# Shaping a minibinder against WDR60

The target is tetrapod WDR60, a subunit of the dynein-2 motor in cilia, and the sequence used here may cover just one domain. The binding site combines a stretch of strand, nearby loops, and a helix that leads into the C-terminal tail.

Target sequence: LFRPQESGLRSINITAIDFSPFGKPLFLVGCSDGSIRLHHMTSEYPLMQWNDSTKGQPIIALQWALTRPAVFFALDASSNIYIWDLLENDLLPVAKQTVPSEKVVTMTLLGEPEKANGLLGIVLAKESGQLDIQYVKKKWAFPQPDESDKLHSILLQSF

Starting minibinder, 87 residues: SLPLDKDKLRKIAKNKGSEMKGLIKGMKEAGASEEIIAEEEKKLKNAEELYEQLKDDDLTDEEFLKLRYELKNIFRDIEVEWAKVQQ

Predicted starting complex, target first:
């Protein structure tokens, strides 16, 4: 059971959750205040937390990259898409893109985990019902050497 | 349970505290307002109080992880403020 801290006169609600597909007991929690928490399933307290990445916009969707253990994607309520690559930067997103013209109501990923070609697509569901597919840059789609061990060090052996 | 090397993590936390002090000095040299500096120094004082608790050899793993979480959040908030000052 996870309890986001109440902020001011508003409660903070869990609005997104995603479990790592890489066999580690890790998961992400996205919240209505725009914060993101990374948890290990055996610990009550997050291993990492990001409080200011969306400037207060609620998290609508979170999903781990299917091809990179240290990469995940976030969508906020203002249709901003964020790429997190914890090997590159564990403090701030490494990319942000605002989807123009039409509200994105949900996001999911397309690809096969650990597939050698490393292809990873982002499917965006628009308010109109249209589906857009975008493919991510190679560096966020292809696994790095020893990536899971590097992620472990960042999460458990640092401050 | 998570594998924890508490003594190694205590050393890292101490070094990180020294780094945060240097970041706050850098903010002052970069011209951050006195109000910003005062808030960051308050964060550092709170971090120092949490570090004193982290040194307790009798902490359970869960108690240690709670303190690590709180302390890590403070350090990261100072780092975010430094990133803003540099923009």
């Amino acid at each position: 059971l996870f309890r986001p801290q109440e902020s001011g006169l508003r409660s903070i609600n869990i609005t997104a959750i995603d479990f790592s597909p890489f066999g580690k007991p890790l998961f992400l929690v996205g919240c209505s205040d725009g914060s993101i928490r990374l948890h290990h399933m055996t610990s009550e307290y997050p291993l990492m937390q990001w409080n200011d990445s969306t400037k207060g916009q609620p998290i609508i969707a979170l999903q781990w990259a299917l091809t990179r253990p240290a990469v995940f994607f976030a969508l906020d309520a203002s249709s901003n898409i964020y790429i997190w690559d914890l090997l590159e930067n564990d403090l701030l997103p490494v990319a942000k893109q605002t989807v123009p013209s039409e509200k994105v109501v949900t996001m999911t990923l397309l690809g096969e985990p650990e597939k050698a070609n490393g292809l990873l697509g982002i499917v965006l569901a628009k308010e109109s019902g249209q589906l857009d597919i975008q493919y991510v840059k190679k560096k966020w789609a292809f696994p790095q050497p020893d990536e899971s061990d590097k992620l472990h060090s960042i999460l458990l052996q640092s401050f | 349970s998570l594998p924890l090397d508490k003594d190694k993590l205590r050393k890292i936390a101490k070094n990180k505290g020294s780094e945060m002090k240097g970041l706050i000095k850098g903010m002052k040299e970069a011209g951050a307002s006195e109000e910003i500096i005062a808030e960051e120094e308050k964060k550092l004082k709170n971090a120092e109080e949490l570090y004193e608790q982290l040194k307790d050899d009798d902490l359970t793993d869960e108690e240690f992880l709670k303190l690590r979480y709180e302390l890590k959040n403070i350090f990261r908030d100072i780092e975010v403020e430094w990133a803003k000052v540099q923009q």

Every structure and outcome below reflects a computer model's picture of the interface, not an experiment. Each candidate adds mutations to the parent sequence, meaning the best design so far, and is judged against it. Target residues are identified as such, and all others belong to the binder.

## Helix 3 and the target's strand and loops

What does Tyr69Arg + Asn73Asp do in helix 3?

Prediction: The pair is strongly deleterious. Tyr69 rests against the target's Tyr45, Pro46 and Gln49 and hydrogen-bonds to that glutamine, whereas arginine keeps only the packing against it. Asp73 has no stable partner. The broad aromatic ring probably suits this patch better than a flexible, charged chain.

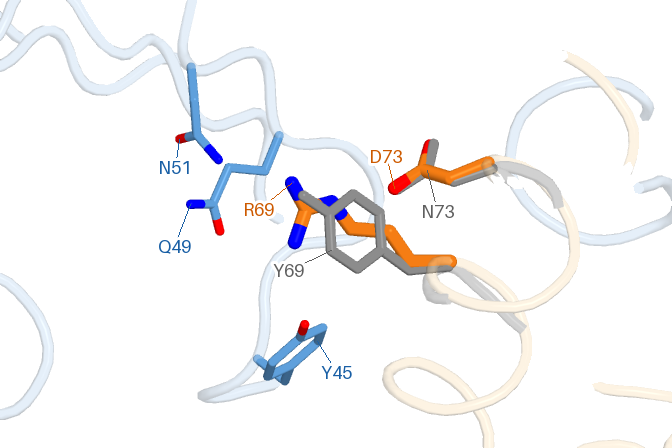
Tyr69Arg + Asn73Asp near target Tyr45, Gln49 and Asn51, with old side chains gray, new ones orange and target residues blue. Throughout, dashed lines are the polar contacts of just the one model drawn; the discussion ignores those that don't recur across predictions.

How does Ala13Asn + Glu62Leu + Arg76Gln fare, spanning helices 1 and 3?

Prediction: The effect is strongly negative, and the complex cannot be modelled reliably. In the parent sequence, Ala13 touches target Phe159, Glu62 bonds to the backbone of target Glu44, and Arg76 forms a salt bridge with target Asp90. Glutamine cannot supply that charge, but any of the three mutations could be responsible.

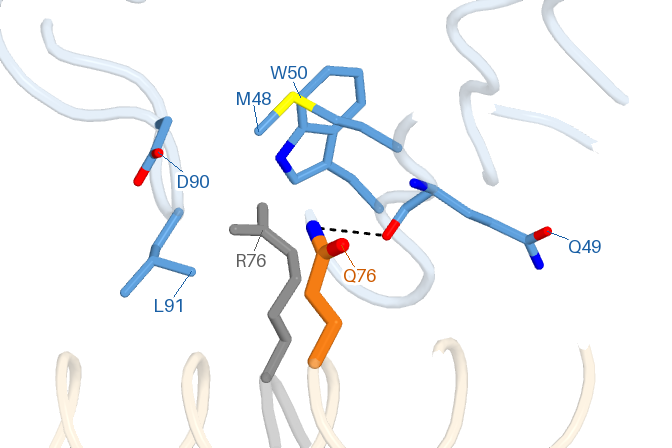
Arg76Gln with target Met48, Asp90 and Leu91.

## The target's tail and the edges of the site

What follows from Lys8Ala + Lys72Asp, in helices 1 and 3?

Prediction: Binding is expected to be impaired. Lys8 grazes target Gln157 and Lys72 lies against target Phe159, while neither replacement holds a contact, and the binder shifts position. Aspartate may be too short and too polar to cover the phenyl ring.

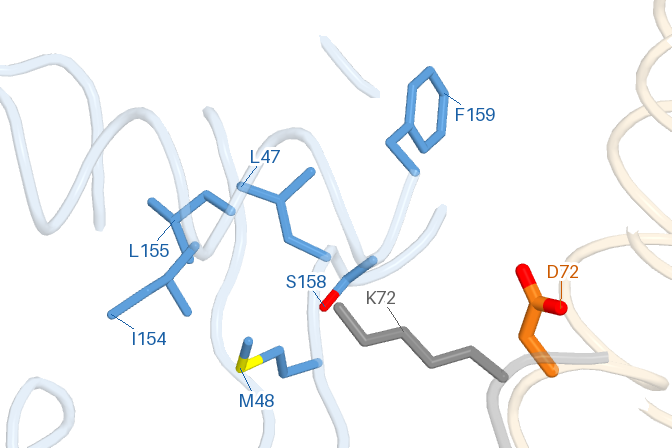
Lys72Asp with target Leu47, Met48 and Phe159.

How about Leu9Met + Ile12Phe + Lys84Trp, in helix 1 and the end of helix 3?

Prediction: This candidate is strongly deleterious. Unlike Leu9, Met9 misses target Ser158 and Phe159, while Phe12 spreads along target residues 157 to 159. Trp84 gives up a salt bridge with target Asp52 to lean on target Lys55. The rearranged tail packing and the lost charge pair are both plausible costs.

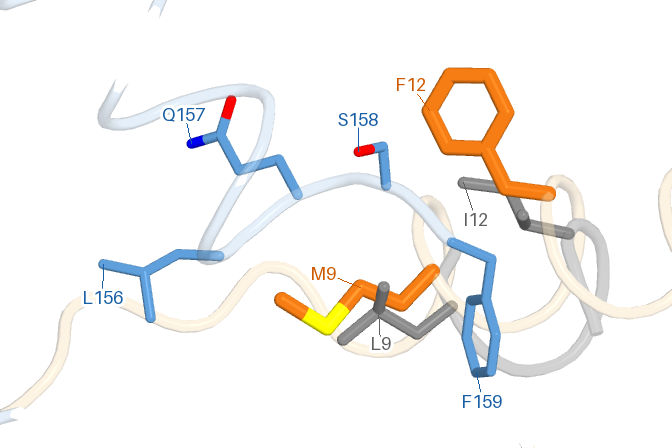
Leu9Met + Ile12Phe beside target Leu156 through Phe159.

## Along the face of helix 3

What is the effect of Glu62Lys + Lys66Arg + Tyr69Val?

Prediction: It is negative. Lys62 turns a like-charge pairing with target Glu44 into a salt bridge but loses the backbone hydrogen bond, and Arg66 stays on target Tyr45. Val69 loses tyrosine's contact with target Pro46 and its bond to target Gln49. These losses may outweigh the better charge match.

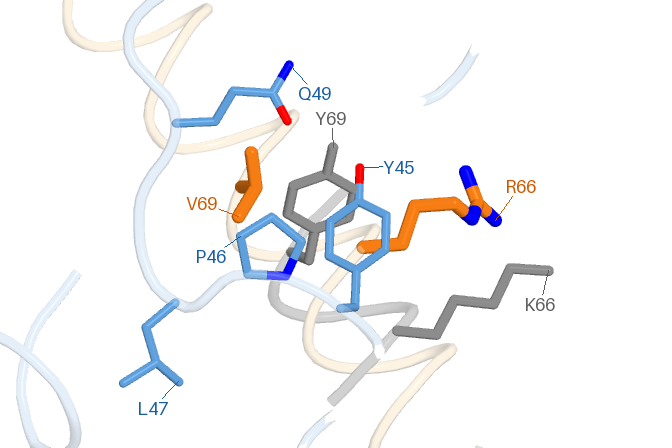
Tyr69Val + Lys66Arg with target Tyr45, Pro46 and Gln49.

Farther along the helix, what does Glu79Gln + Val80Phe do?

Prediction: Modelled binding is greatly impaired. Gln79 still meets target Leu91, but Phe80 leaves that residue for target Leu92, and the salt bridge between Lys84 and target Asp52 disappears. The ring may be too bulky to sit where valine does.

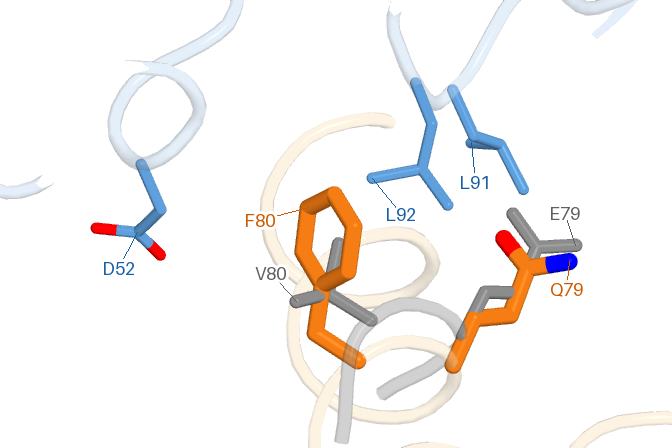
Glu79Gln + Val80Phe near target Asp52, Leu91 and Leu92.

What happens with Glu62Lys + Lys66Arg + Asn73Gln?

Prediction: The combination is deleterious. Lys62 again swaps a backbone bond for a salt bridge with target Glu44, Arg66 remains on target Tyr45, and Gln73 settles against target Gln49. Since Tyr69 is intact this time, suspicion falls on the repeated mutations at 62 and 66, though neither is tested alone.

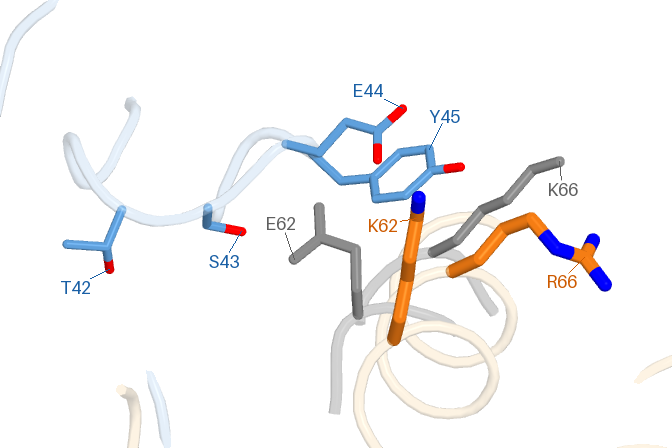
Glu62Lys + Lys66Arg beside target Glu44 and Tyr45.

How does the binder respond to Leu65Met + Lys72Gln + Ala83Gln?

Prediction: These mutations are beneficial, and all three enter the parent sequence. Gln72 keeps lysine's contact with target Phe159 and adds a hydrogen bond to the backbone of target Leu47, as Arg68 now does too. Gln83 reaches target Leu92 more fully than alanine, while Met65 only skims the surface. A neutral amide linking strand and tail is an appealing explanation, but the credit cannot be divided.

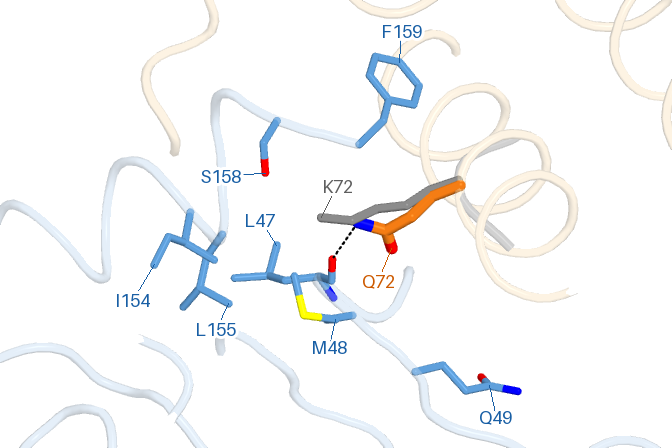
Lys72Gln with target Leu47, Met48 and Phe159.

## The binder's N-terminal loop and helix 1

What comes of Pro3Ile + Leu9Tyr, in the loop and helix 1 respectively?

Prediction: The effect is strongly negative. Pro3 nestles against target His152 and Leu156, and isoleucine loses both. Tyr9 keeps leucine's partners and even bonds to the backbone of target Leu156. Proline's rigidity may help position the loop, or tyrosine may fit poorly despite its extra bond.

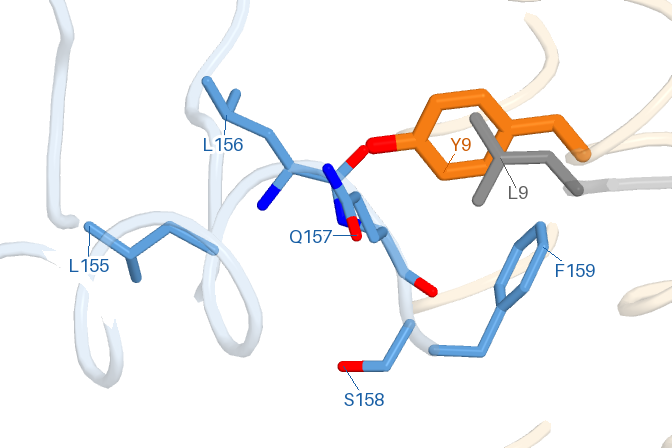
Leu9Tyr beside target Leu155 through Phe159.

And Leu4Asn + Ala13Val + Lys66Val, spread over the loop and helices 1 and 3?

Prediction: This set is deleterious. Position 4 has no lasting contact either way, Val13 still touches target Phe159, and Val66 still touches target Tyr45, so the local contacts do not explain the result. Elsewhere, Leu2 leaves target His40 and Arg68 loses its bond to target Leu47.

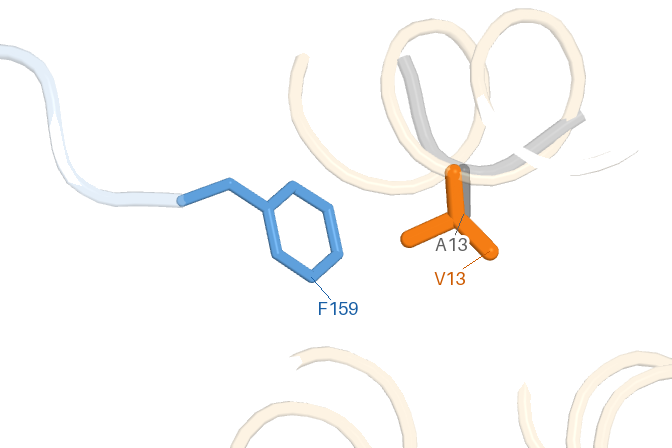
Ala13Val next to target Phe159.

## Polar contacts around the target's strand and tail

What does Glu62Phe + Lys66Met + Arg76Ile do to helix 3?

Prediction: It is strongly deleterious, leaving no dependable binding arrangement. Three charged residues become hydrophobic, including Arg76, which lies against target Met48 and Leu91 and holds target Asp90 by a salt bridge and a backbone bond. Both candidates lacking this arginine fare badly, suggesting that it is an anchor, although both also replace Glu62.

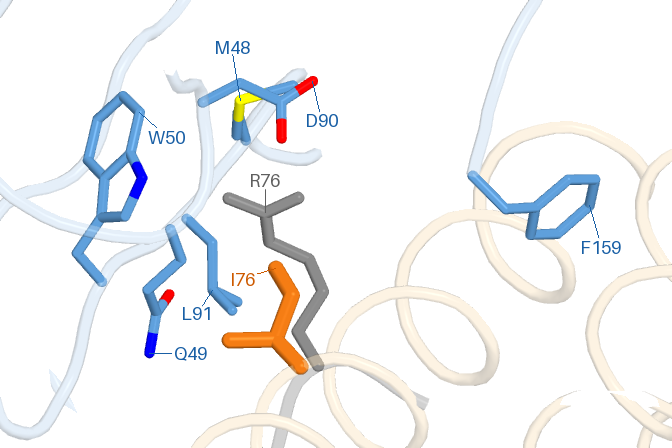
Arg76Ile overlaid on the parent sequence's pose, with target Met48, Asp90 and Leu91.

How does Ile12Val + Asn73Gln fare, in helices 1 and 3?

Prediction: The pair is expected to improve binding, and both mutations join the parent sequence. Val12 keeps target Phe159 and adds target Ser158, while nearby Lys8 gains a hydrogen bond to target Gln157. Where asparagine only brushes target Gln49, Gln73 packs against it and bonds to target Asn51, probably thanks to its extra methylene. Asn73Gln also appears in an earlier deleterious candidate, so its companions matter.

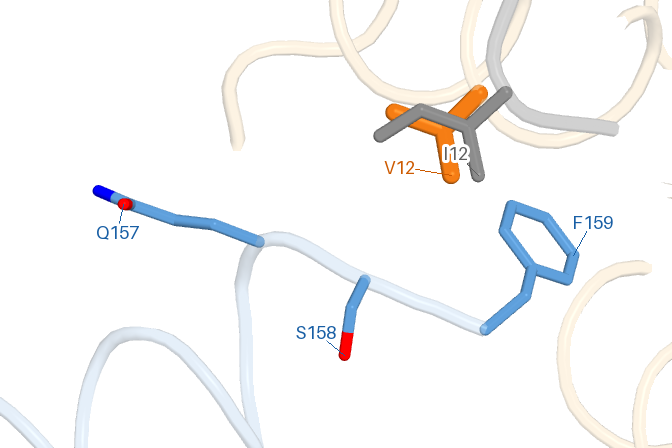
Ile12Val beside target Gln157, Ser158 and Phe159.

What about Glu62Leu + Arg68Val in helix 3?

Prediction: The effect is negative and large. Arg68 hydrogen-bonds to the backbones of target Leu47, Leu155 and Ser158, whereas valine retains only the contact with target Phe159. Leu62 loses the bond to target Glu44, and the binder changes position. A long hydrogen-bond donor at 68 seems to help hold the tail in place.

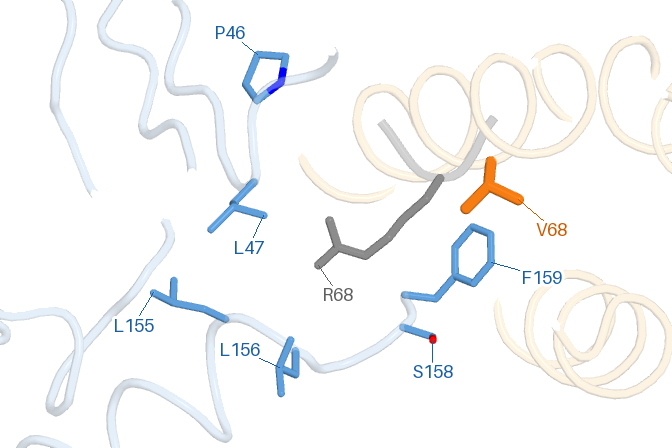
Arg68Val with target Leu47, Leu155, Ser158 and Phe159.

In the same helix, what does Arg68Lys + Phe75Tyr do?

Prediction: The pair is roughly neutral and is not carried forward. Lys68 keeps the backbone bond to target Ser158 while losing those to target Leu47 and Leu155. Both new side chains still touch target Phe159, whose backbone gains a bond from Arg76. Lysine may preserve enough of arginine's reach and charge, or the other changes may compensate.

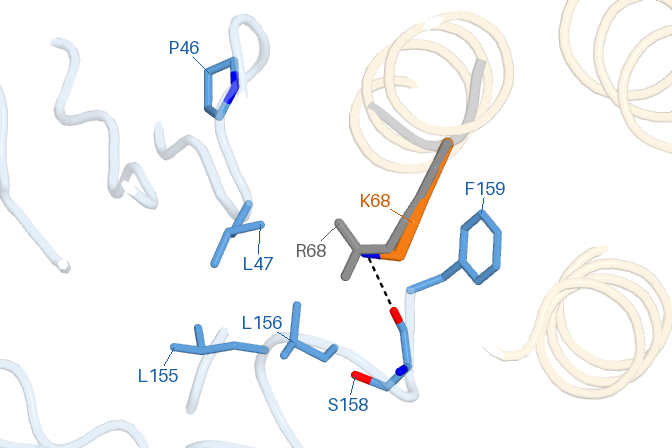
Arg68Lys with target Leu47, Leu155, Ser158 and Phe159.

## Around the target's Tyr45 and Phe159

What results from Ala13Tyr + Tyr69Asn, in helices 1 and 3?

Prediction: The mutations are strongly deleterious, and the binder cannot be placed with confidence. Tyrosine may crowd target Phe159 where alanine fits, while asparagine probably cannot cover target Tyr45 and Pro46 as the ring at 69 does.

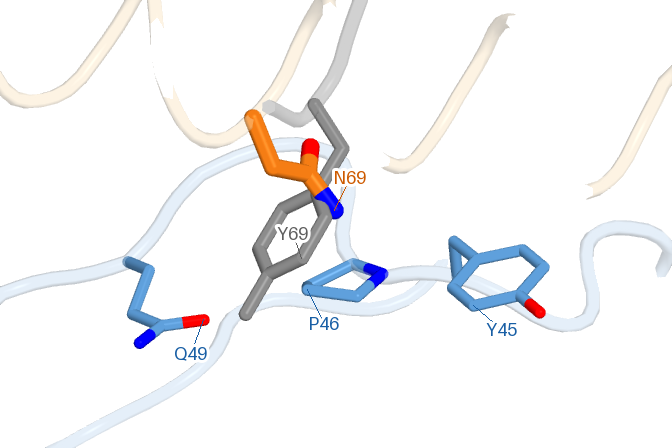
Tyr69Asn with target Tyr45, Pro46 and Gln49.

How does helix 1 take Leu9Phe + Lys16Arg?

Prediction: Computed binding is impaired. Phe9 trades target Ser158 for target Leu156, and Arg16 adds a backbone bond to its packing on target Phe159. Meanwhile, Gln73 loses its bond to target Asn51 and Arg76 leaves target Met48. Extra bulk at the tail may disturb the fit of helix 3.

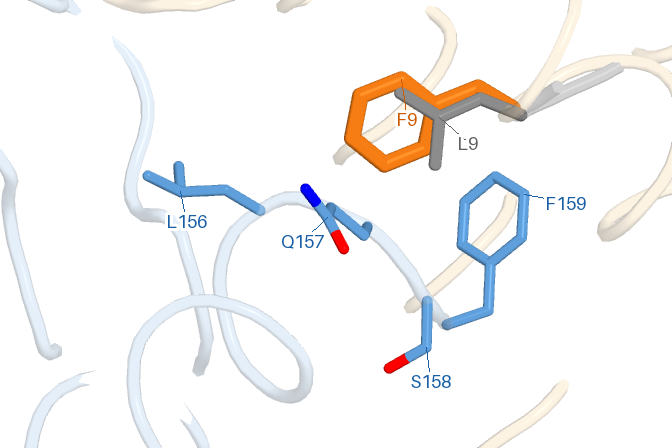
Leu9Phe beside target Leu156 through Phe159.

What is the effect of Leu2Ser + Tyr69Met, in the N-terminal loop and helix 3?

Prediction: It is negative. Small, polar serine gives up leucine's packing against target His40 and Leu156. Met69 still covers target Tyr45 and Pro46 but loses target Gln49, which bonds to Gln73 instead. Methionine appears to replace only the hydrophobic part of tyrosine's role.

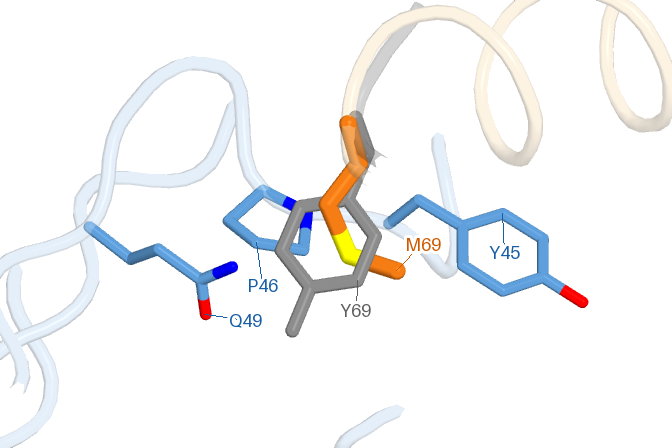
Tyr69Met with target Tyr45, Pro46 and Gln49.

What happens with Lys66Leu + Arg68Asp in helix 3?

Prediction: This candidate is strongly deleterious, and no trustworthy complex emerges. In the parent sequence, Lys66 rests on target Tyr45 and Arg68 bonds to the backbone of both strand and tail. Short, negative aspartate cannot donate such bonds, a likely cause, though Leu66 may contribute.

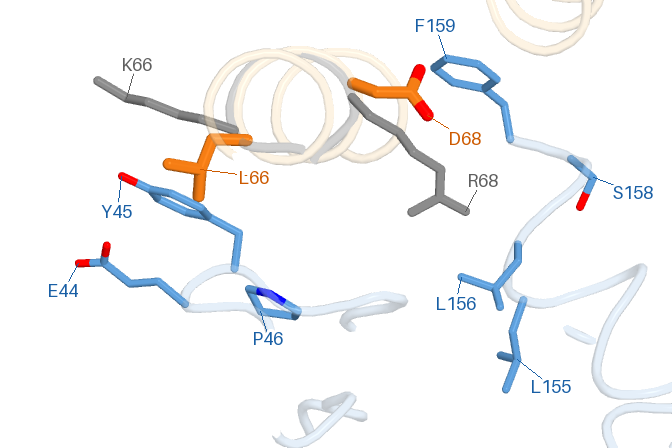
Lys66Leu + Arg68Asp overlaid on the parent sequence's pose, with target Tyr45, Leu155, Ser158 and Phe159.

## The whole interface

The best design carries Ile12Val + Leu65Met + Lys72Gln + Asn73Gln + Ala83Gln. Its interface is modelled with confidence, and it is predicted to be a large improvement on the start.

Final sequence: SLPLDKDKLRKVAKNKGSEMKGLIKGMKEAGASEEIIAEEEKKLKNAEELYEQLKDDDLTDEEFMKLRYELQQIFRDIEVEWQKVQQ

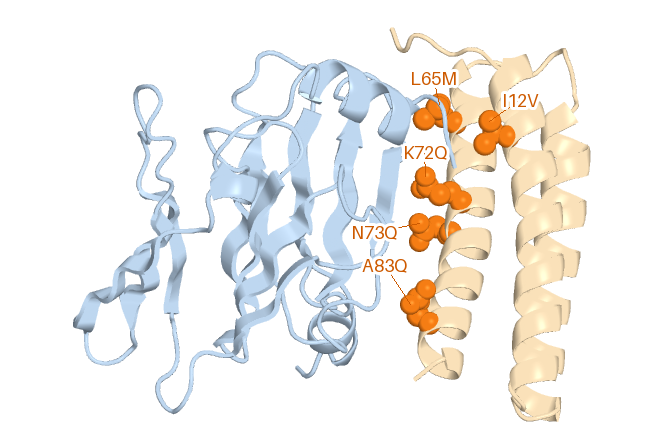
The final complex, with the target pale blue, the binder pale orange and side chains that differ from the start as orange spheres.

Because every candidate combines mutations, the preferences at single positions are inferences. The predictions favor a binder that surrounds target Phe159, here with Leu9, Val12, Ala13, Lys16, Arg68, Leu71, Gln72 and Phe75. Aliphatic side chains of modest size suit positions 9, 12 and 13, while Leu2 and Pro3 cover the neighboring target Leu156.

Along helix 3, they favor a long, positive donor at 68, tyrosine at 69 for both packing and hydrogen bonding, and glutamines at 72 and 73 to reach target Leu47 and Asn51. Arginine at 76 complements target Asp90, and a compact valine at 80 fits against target Leu91.

The predictions argue against aromatic bulk at 9, 12, 13 or 80, aspartate at 68, 72 or 73, and replacing Tyr69 or Arg76. Every candidate that changes Glu62 or Lys66 also does worse, even when it gains a salt bridge. What they favor overall is adding polar contacts while keeping the existing packing and backbone hydrogen bonds intact.